Biochemist: The target is a bacterial GntR family transcriptional regulator: MKIDVNSLVPIYVQIANAIEDDILSGTLEESGTCYSQLVIAKELTVNPATAAKGINLLVGRGILEKQRGLAMIITPNAKKKIMNRRKNETFEKLVKDLVNTAKKLDLSQDYVLETIKKHYKEDK

The starting design is a 73-residue minibinder: SVLDGYSEEEQEEIIQEADYLFDLYVNDPEEFLAILREEGISPDIYDELQSMSNDEKIEAFWAMGAYILFYSQ

Folding the sequences together gives this model.
């Protein structure tokens, strides 16, 4: 897991997103245990409160559950929750930006749709 | 490191307890202080923690976790 201190994305969000990526890849299993927030802080050389904030962001998203004396548990449906949230927040924003850019460049809807179909066929 | 004196199983327990304590320290200081009082740990540590470096805090929380698990009454 790596963070970019020069990014406009807050460090605690970068930590949360990196954990979600490890869940999606299968490095962390659903219903399995998540990383320790203090161990993350030590390994990444970040403020422990920043690591805790990243973990708590995932608790608020329903990806992790807290338990005293036990490692945090990844919820059984974590992959689906991550994918749905990313589709609804990120993909829709990208599509909106694509459409706005296309309108500024006077590109037709048909041109945009055909260009999208072409890239799906290239699959690279 | 505080963890070096413990088995791998004990280290996992310490790490989990310390994570719990740290979450309270950040999000529920009154409960954190209540646990310190119950375990016989001086509340003065709260002010000391706030001036510690990141590494010092991490080690302090591991030490408190170990104390609570293995040494408190």
């Amino acid at each position: 897991m790596k963070i970019d201190v020069n990014s406009l994305v807050p460090i605690y969000v970068q930590i949360a997103n990196a954990i979600e990526d490890d869940i999606l890849s299968g490095t962390l299993e659903e219903s399995g245990t998540c990383y320790s927030q203090l161990v993350i802080a030590k390994e990444l050389t970040v403020n422990p409160a920043t690591a805790a904030k990243g973990i708590n962001l995932l608790v608020g998203r329903g990806i992790l559950e807290k338990q005293r004396g036990l490692a945090m548990i990844i919820t059984p449906n974590a992959k689906k929750k991550i994918m749905n949230r990313r589709k609804n927040e990120t993909f829709e924003k990208l599509v909106k930006d694509l459409v706005n850019t296309a309108k500024k460049l006077d590109l037709s809807q048909d041109y945009v749709l055909e260009t999208i179909k072409k890239h799906y066929k290239e699959d690279k | 490191s505080v963890l070096d004196g413990y088995s791998e199983e004990e280290q996992e327990e310490i790490i989990q307890e310390a994570d719990y304590l740290f979450d309270l320290y950040v999000n529920d200081p009154e409960e954190f202080l209540a646990i310190l009082r119950e375990e016989g740990i001086s509340p003065d540590i709260y002010d000391e923690l706030q001036s510690m470096s990141n590494d010092e805090k991490i080690e302090a929380f591991w030490a408190m976790g170990a104390y609570i698990l293995f040494y408190s009454q």

Where do they meet?

Structural biologist: Binder helices 1 and 4 cover a largely nonpolar target patch around Leu38, Pro48 and Ala52. Helix 1 also reaches the target loop running from Lys66 to Ala71. All structures and binding outcomes here are computed, not measured.

Biochemist: The first step changes Gln16 to Asp, Ile35 to Thr and Asn54 to Ile. On the target, the glutamine touches Leu70 and Ala71, the isoleucine grazes Arg68, and the asparagine meets Asn47 and Pro48. What happens?

Structural biologist: Predicted binding is weaker, so the starting design remains the current lead. Asp16 adds a hydrogen bond to target Ala71's backbone and Ile54 reaches target Val46, gains that leave the decline unexplained.

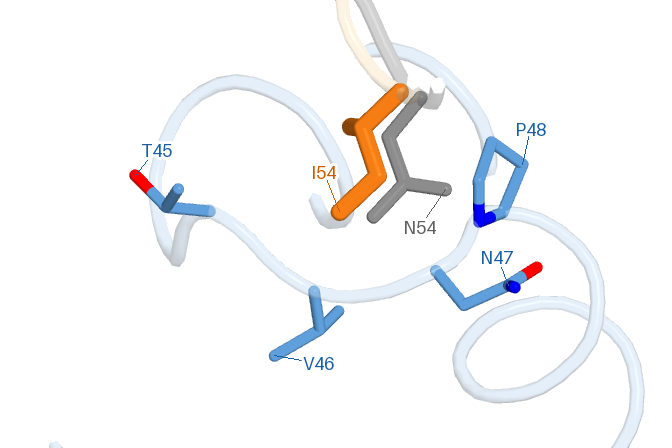
Asn54 to Ile near target Thr45 through Pro48, with the old side chain gray, the new orange and target residues blue. In every panel, a dashed line is a polar contact in that particular model; the description keeps to bonds found in a majority of the models.

Biochemist: What about Asp19 to Thr with Ile35 to Leu? Asp19 hydrogen-bonds to target Ser36 and the backbone of Gln37 and Leu38, while Ile35 skims target Arg68.

Structural biologist: Predicted binding is far weaker, and no reliable pose emerges. Threonine probably cannot reproduce the carboxylate's hydrogen-bond network, though Leu35 may contribute.

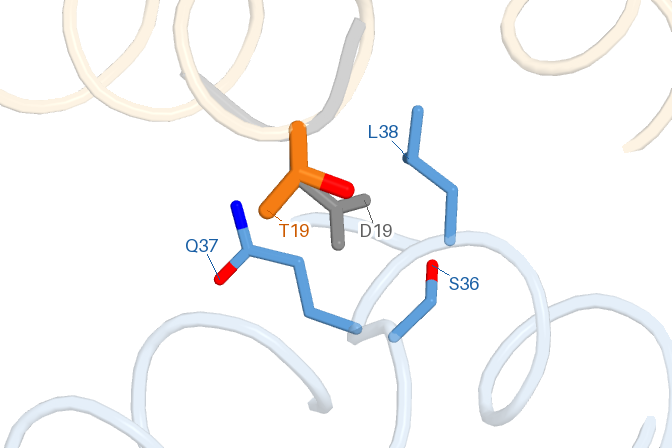
Asp19 to Thr, overlaid on the earlier pose beside target Ser36, Gln37 and Leu38.

Biochemist: Take Glu17 to Thr, Tyr20 to Asp and Phe22 to Asp. Glu17 forms a salt bridge with target Arg68, Tyr20 leans on that arginine, and Phe22 covers target Leu38, Pro48, Ala49 and Ala52.

Structural biologist: The binder cannot be placed with confidence, and predicted binding is far weaker. Burying a charge at position 22 is a likely cost, but it is not isolated.

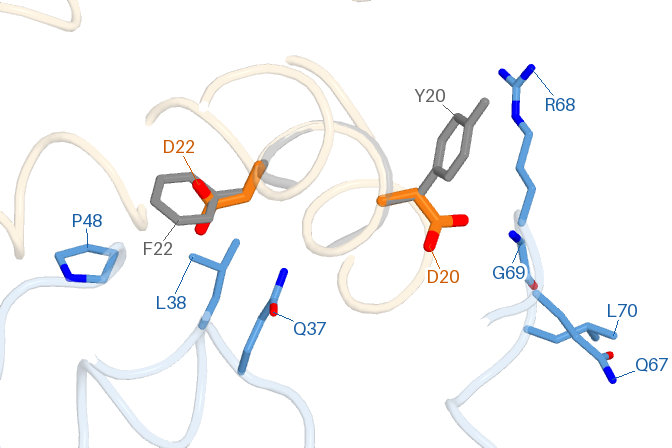
Phe22 to Asp and Tyr20 to Asp, overlaid on the earlier pose near target Leu38, Pro48 and Arg68.

Biochemist: And Gln16 to Leu, against target Leu70 and Ala71, with Asn54 to Leu, against target Asn47 and Pro48?

Structural biologist: That gives far weaker predicted binding. Leu16 loses target Leu70, while Leu54 spreads onto target Thr45 and Val46. Binder Asp23 loses its hydrogen bond to target Asn56, and binder Ile58 leaves target Leu38, suggesting that the leucines shift the fit.

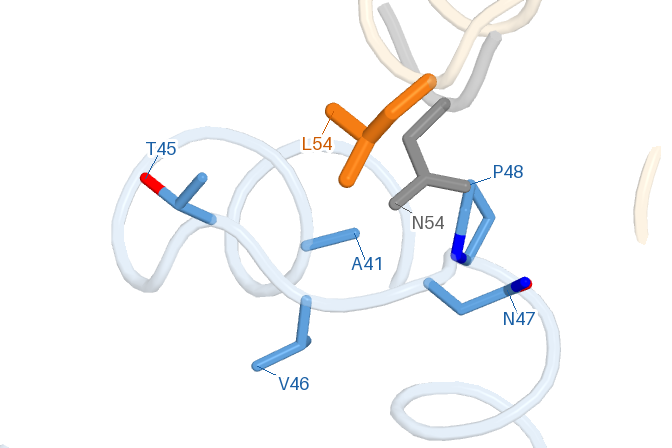
Asn54 to Leu beside target Ala41 and Thr45 through Pro48.

Biochemist: Next come Gln16 to Ile, at the same target Leu70 and Ala71, and Lys57 to Gln, where the lysine has no lasting contact.

Structural biologist: Predicted binding is stronger, and both replacements enter the current lead. Ile16 keeps those loop contacts, Gln57 brushes target Pro48, and binder Phe61 gains target Leu38, although Asp23 again loses its bond to target Asn56. Isoleucine's branched shape may suit the loop, but either replacement could be responsible.

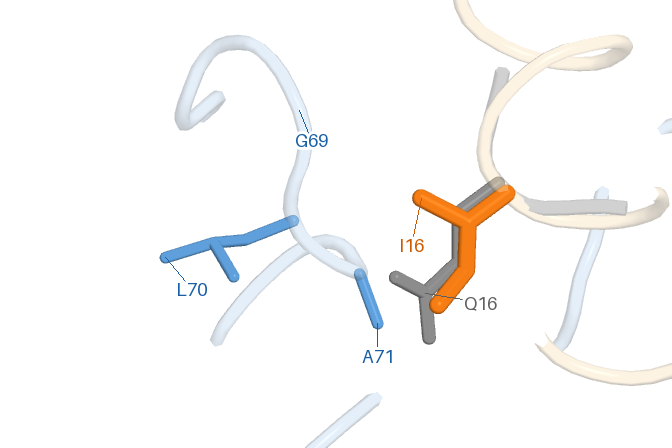
Gln16 to Ile against target Gly69, Leu70 and Ala71.

Biochemist: What of Phe22 to Leu and Trp62 to Tyr? The phenylalanine covers the nonpolar patch, and the tryptophan rests on target Lys42.

Structural biologist: This becomes the current lead, with stronger predicted binding. Leu22 trades target Ala49 for Gln37, and Tyr62 lies on target Leu38. Helix 1 engages target Lys66, Arg68 and Gly69 more fully, while binder Ile58 leaves target Pro48. The smaller side chains may let the binder settle closer to the loop.

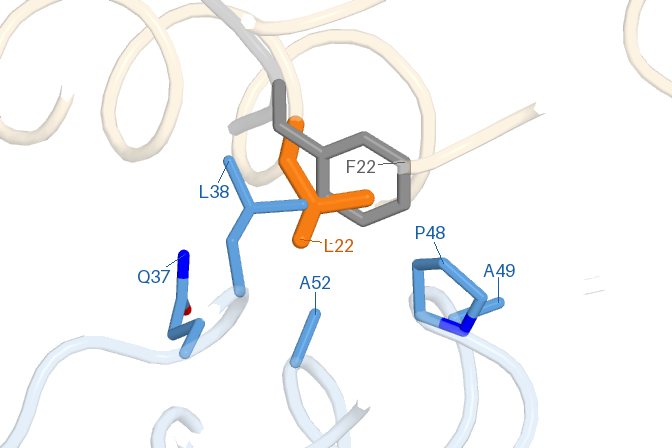
Phe22 to Leu among target Gln37, Leu38, Pro48 and Ala52.

Biochemist: Now consider Ala18 to Leu with Leu22 to Phe. Ala18 just reaches target Leu38, and Leu22 contacts target Gln37, Leu38, Pro48 and Ala52.

Structural biologist: Predicted binding is far weaker, without a dependable pose. Earlier designs accommodate Phe22, so I suspect crowding from Leu18, alone or against that ring one helical turn away.

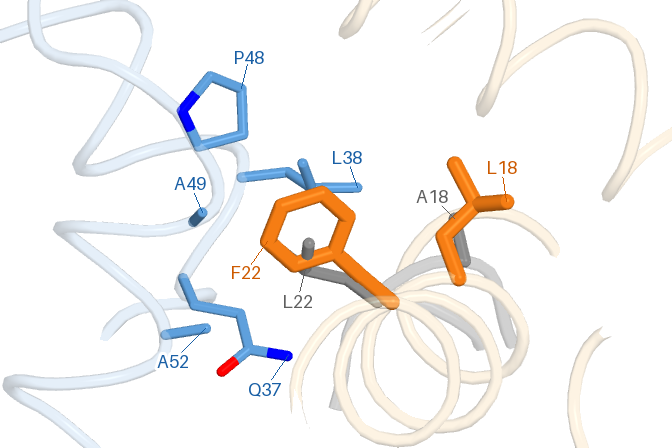
Leu22 to Phe and Ala18 to Leu near target Gln37, Leu38 and Pro48.

Biochemist: How about Val26 to Ser and Ile68 to Asp? Val26 sits on target Ala49 and Ala52, and binder Ile68 grazes target Arg68.

Structural biologist: The pair weakens predicted binding. Asp68 gains a salt bridge to that arginine, but Ser26 hardly reaches the alanines and Leu22 loses target Gln37. The charge pair apparently cannot make up for lost nonpolar packing.

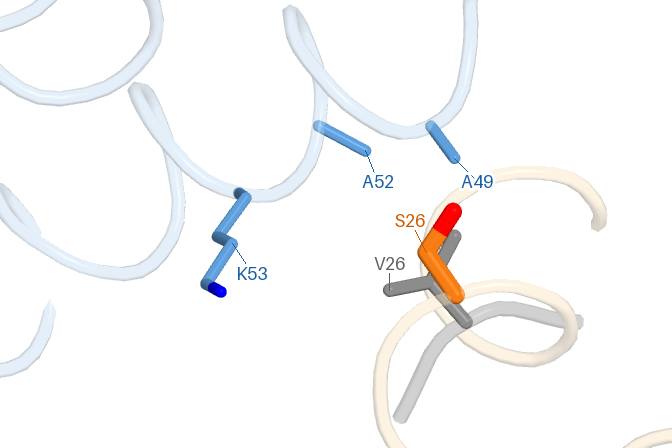
Val26 to Ser beside target Ala49, Ala52 and Lys53.

Biochemist: This step pairs Glu17 to Ser, at the salt bridge with target Arg68, and Ile58 to Phe, against target Leu38, Ala41 and Lys42.

Structural biologist: Binding is predicted to be far weaker. The bridge disappears, and Phe58 adds target Pro48. Other binder residues gain contacts, but Ile16, Leu22 and Asn54 each lose some packing, so the bulky ring may displace the binder.

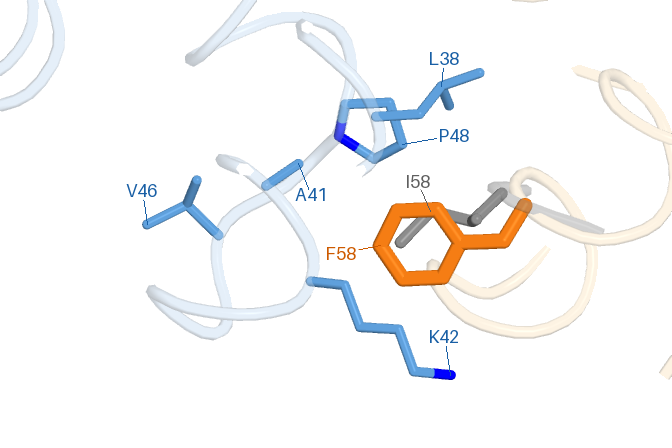
Ile58 to Phe among target Leu38, Ala41, Lys42 and Pro48.

Biochemist: And Ile58 to Val with Phe61 to Val, where both old residues lie against target Leu38?

Structural biologist: Predicted binding comes out far weaker. Val58 keeps target Leu38 but loses Ala41 and Lys42, and Val61 only skims that leucine. The valines are probably too short to fill the space.

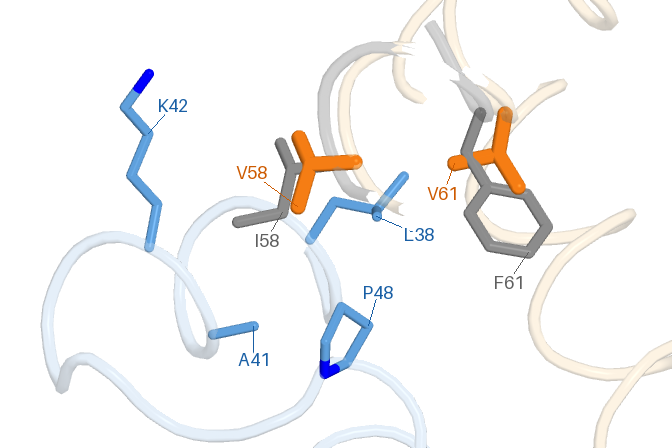
Ile58 to Val and Phe61 to Val near target Leu38, Ala41 and Lys42.

Biochemist: What follows from Ile16 to Glu and Glu17 to Lys? The isoleucine lines target Gly69 through Ala71, and the glutamate pairs with target Arg68.

Structural biologist: Predicted binding is about unchanged, so the current lead stays. The loop packing and salt bridge go, but Glu16 hydrogen-bonds to target Ala71's backbone, and binder Asn27 to target Asn56. These gains may compensate, and the bridge looks dispensable here.

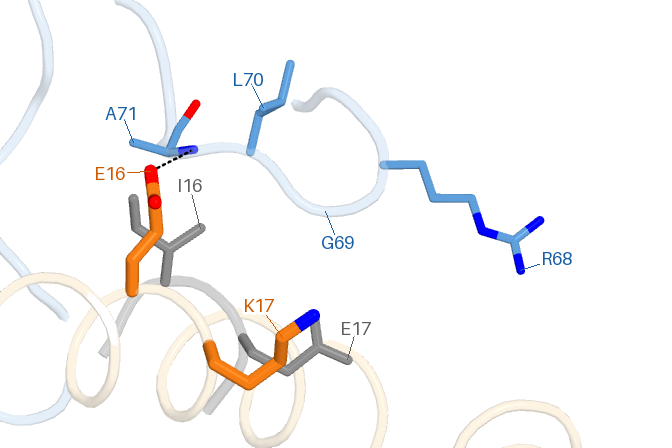
Ile16 to Glu and Glu17 to Lys along target Arg68 through Ala71.

Biochemist: Next are Tyr20 to Trp, Asp23 to Ser and Asp55 to Asn. The tyrosine rests on target Arg68, and the aspartates form salt bridges with target Lys66 and Lys42, respectively.

Structural biologist: Predicted binding is stronger, and all three join the current lead. Trp20 spans target Gln67 and Arg68. Ser23 hydrogen-bonds to target Gln37 and Lys66, Asn55 to target Lys42, and binder Asn27 to target Asn56. A broader ring and neutral hydrogen bonds plausibly fit better, though their contributions cannot be separated.

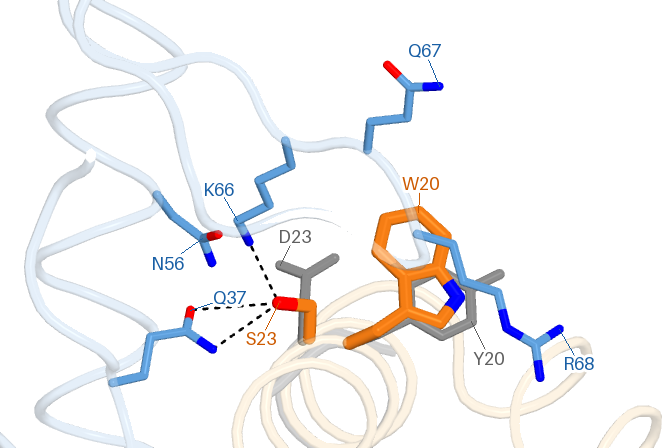
Asp23 to Ser and Tyr20 to Trp near target Gln37 and Lys66 through Arg68.

Biochemist: What about Ile16 to Glu with Trp20 to Tyr? Between them, the old residues cover target Gln67 through Ala71.

Structural biologist: Here predicted binding is weaker. Glu16 retains the loop contacts and bonds to target Ala71's backbone, while Tyr20 misses target Gln67. The smaller ring may be the cost, though the new charge could matter too.

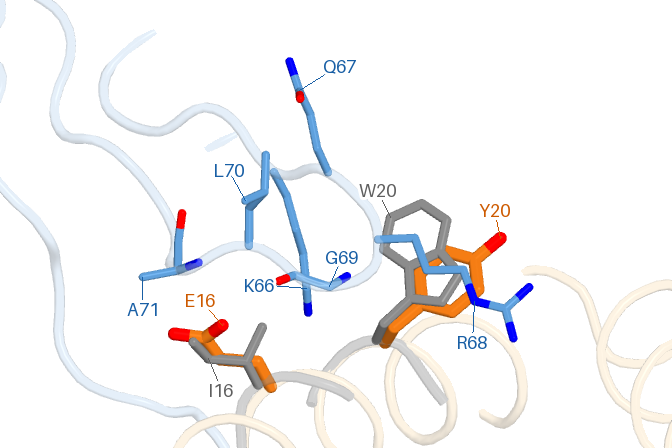
Ile16 to Glu and Trp20 to Tyr along target Lys66 through Ala71.

Biochemist: Take Asn27 to Leu and Asn54 to Tyr. The asparagines hydrogen-bond to target Asn56 and Asn47, respectively, and the latter also touches target Val46 and Pro48.

Structural biologist: Predicted binding hardly moves, and neither is kept. Both new residues touch the same partners without the hydrogen bonds, and Trp20 gains target Lys66. Added packing may offset the polar losses.

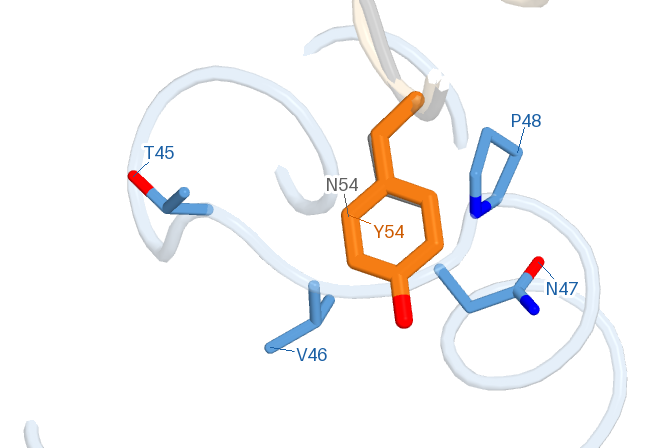
Asn54 to Tyr beside target Thr45 through Pro48.

Biochemist: And Glu17 to Gln, at the bridge to target Arg68, with Asn54 to Gln, against target Val46 through Pro48?

Structural biologist: The result is far weaker predicted binding. Gln17 has no stable partner, and Gln54 bonds to target Thr45's backbone while leaving Pro48. Trp20 loses target Gln67, and binder Gln57 its bond to target Asn47. Since an earlier step tolerates losing the bridge, the longer residue at 54 may be shifting the fit.

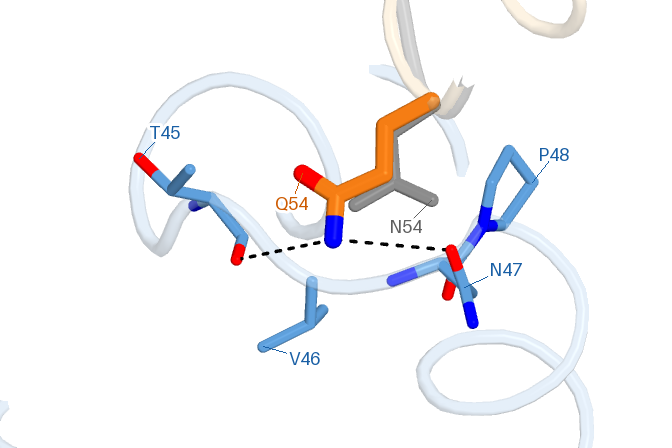
Asn54 to Gln beside target Thr45 through Pro48.

Biochemist: How do Glu17 to Asp and Ile58 to Met fare? The old residues meet target Arg68 and target Leu38, Ala41 and Lys42, respectively.

Structural biologist: They make predicted binding far weaker. Asp17 loses the bridge and merely brushes target Gly69, while Met58 loses target Ala41. Aspartate may lack the reach, and flexible methionine the shape, despite their similarity to the originals.

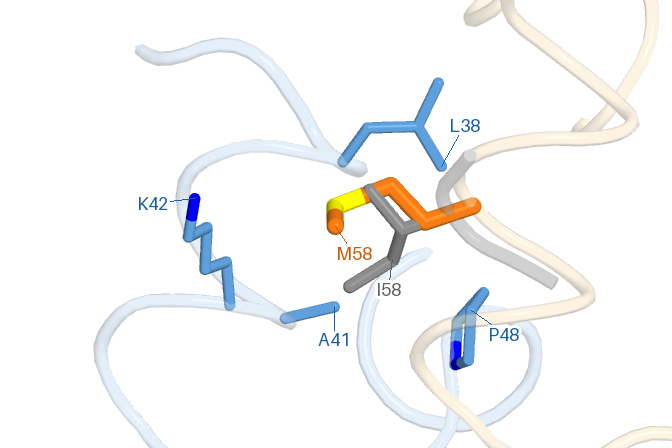
Ile58 to Met among target Leu38, Ala41 and Lys42.

Biochemist: Consider Trp20 to Tyr, Ser23 to Asp and Asn54 to Asp. On the target, the tryptophan covers Gln67 and Arg68, the serine bonds to Gln37 and Lys66, and the asparagine lines Val46 through Pro48.

Structural biologist: Predicted binding is weaker. Tyr20 loses target Gln67, Asp23 exchanges its hydrogen bonds for a salt bridge to target Lys66, and Asp54 adds a bond to target Asn47's backbone but leaves Pro48. The added charges apparently do not repay those losses.

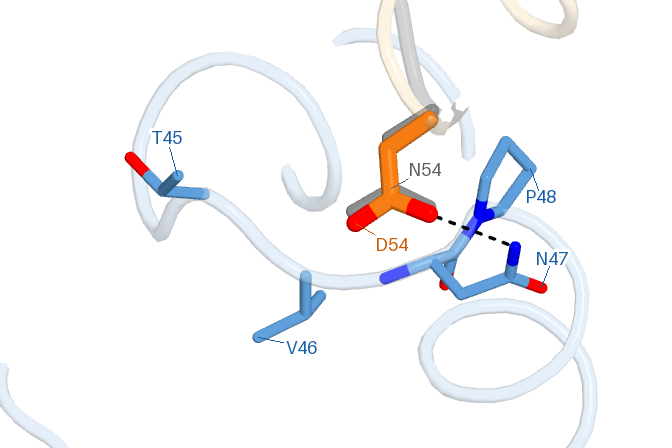
Asn54 to Asp beside target Thr45 through Pro48.

Biochemist: What if Ile16 to Glu and Trp20 to Tyr, along the target loop, come with Leu22 to Val, against target Gln37, Leu38, Pro48 and Ala52?

Structural biologist: Predicted binding is far weaker. Val22 loses target Gln37 and Ala52, Glu16 only grazes the loop, and Tyr20 misses target Gln67. The other two replacements cost less without Val22, suggesting that valine is too short here.

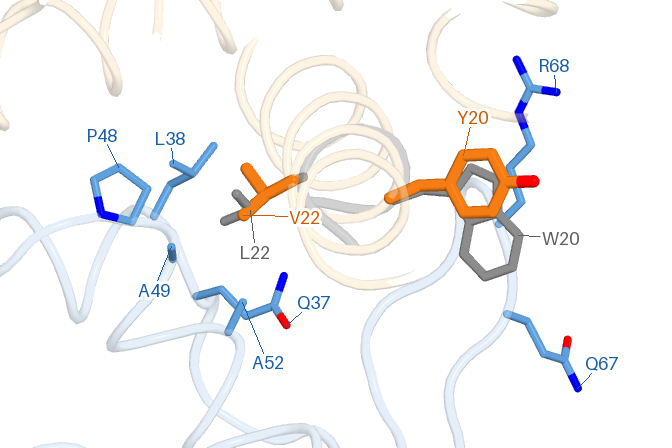
Leu22 to Val and Trp20 to Tyr near target Leu38, Pro48, Ala52 and Arg68.

Biochemist: Which design is best overall?

Structural biologist: The current lead, with a confidently modelled interface and far stronger predicted binding than the start. It carries Gln16 to Ile, Tyr20 to Trp, Phe22 to Leu, Asp23 to Ser, Asp55 to Asn, Lys57 to Gln and Trp62 to Tyr.

Its sequence is: SVLDGYSEEEQEEIIIEADWLLSLYVNDPEEFLAILREEGISPDIYDELQSMSNNEQIEAFYAMGAYILFYSQ

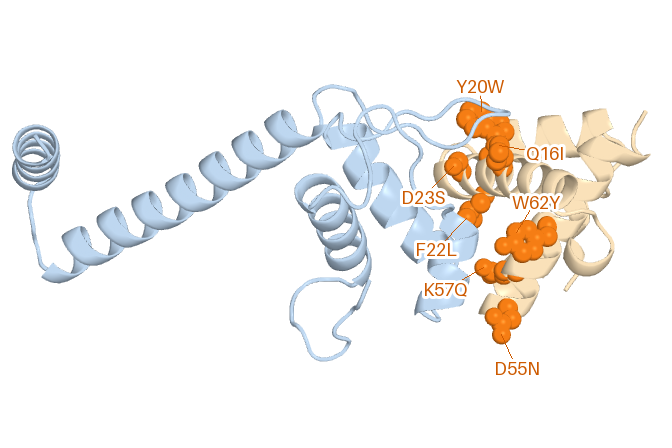
The final complex, with the target pale blue, the binder pale orange and side chains that differ from the start as orange spheres.

Biochemist: So what does this target want from a binder?

Structural biologist: The predictions favor closely fitted hydrophobic side chains: binder Leu22, Ile58, Phe61 and Tyr62 around target Leu38, and Val26 on target Ala49 and Ala52. Along the target loop, they favor isoleucine at binder position 16 and a broad aromatic ring at 20.

For polar contacts, they favor keeping Asp19 against target Ser36 through Leu38, with neutral hydrogen-bonding residues at binder positions 23, 27, 54, 55 and 57, although Leu27 with Tyr54 is tolerated. Glu17 is a reasonable partner for target Arg68, but not an essential one.

They disfavor charge or a short side chain at 22, added bulk at 18, and reshaping 58. Most of these preferences are inferred from combined replacements, and an extra salt bridge or hydrogen bond does not by itself ensure stronger predicted binding.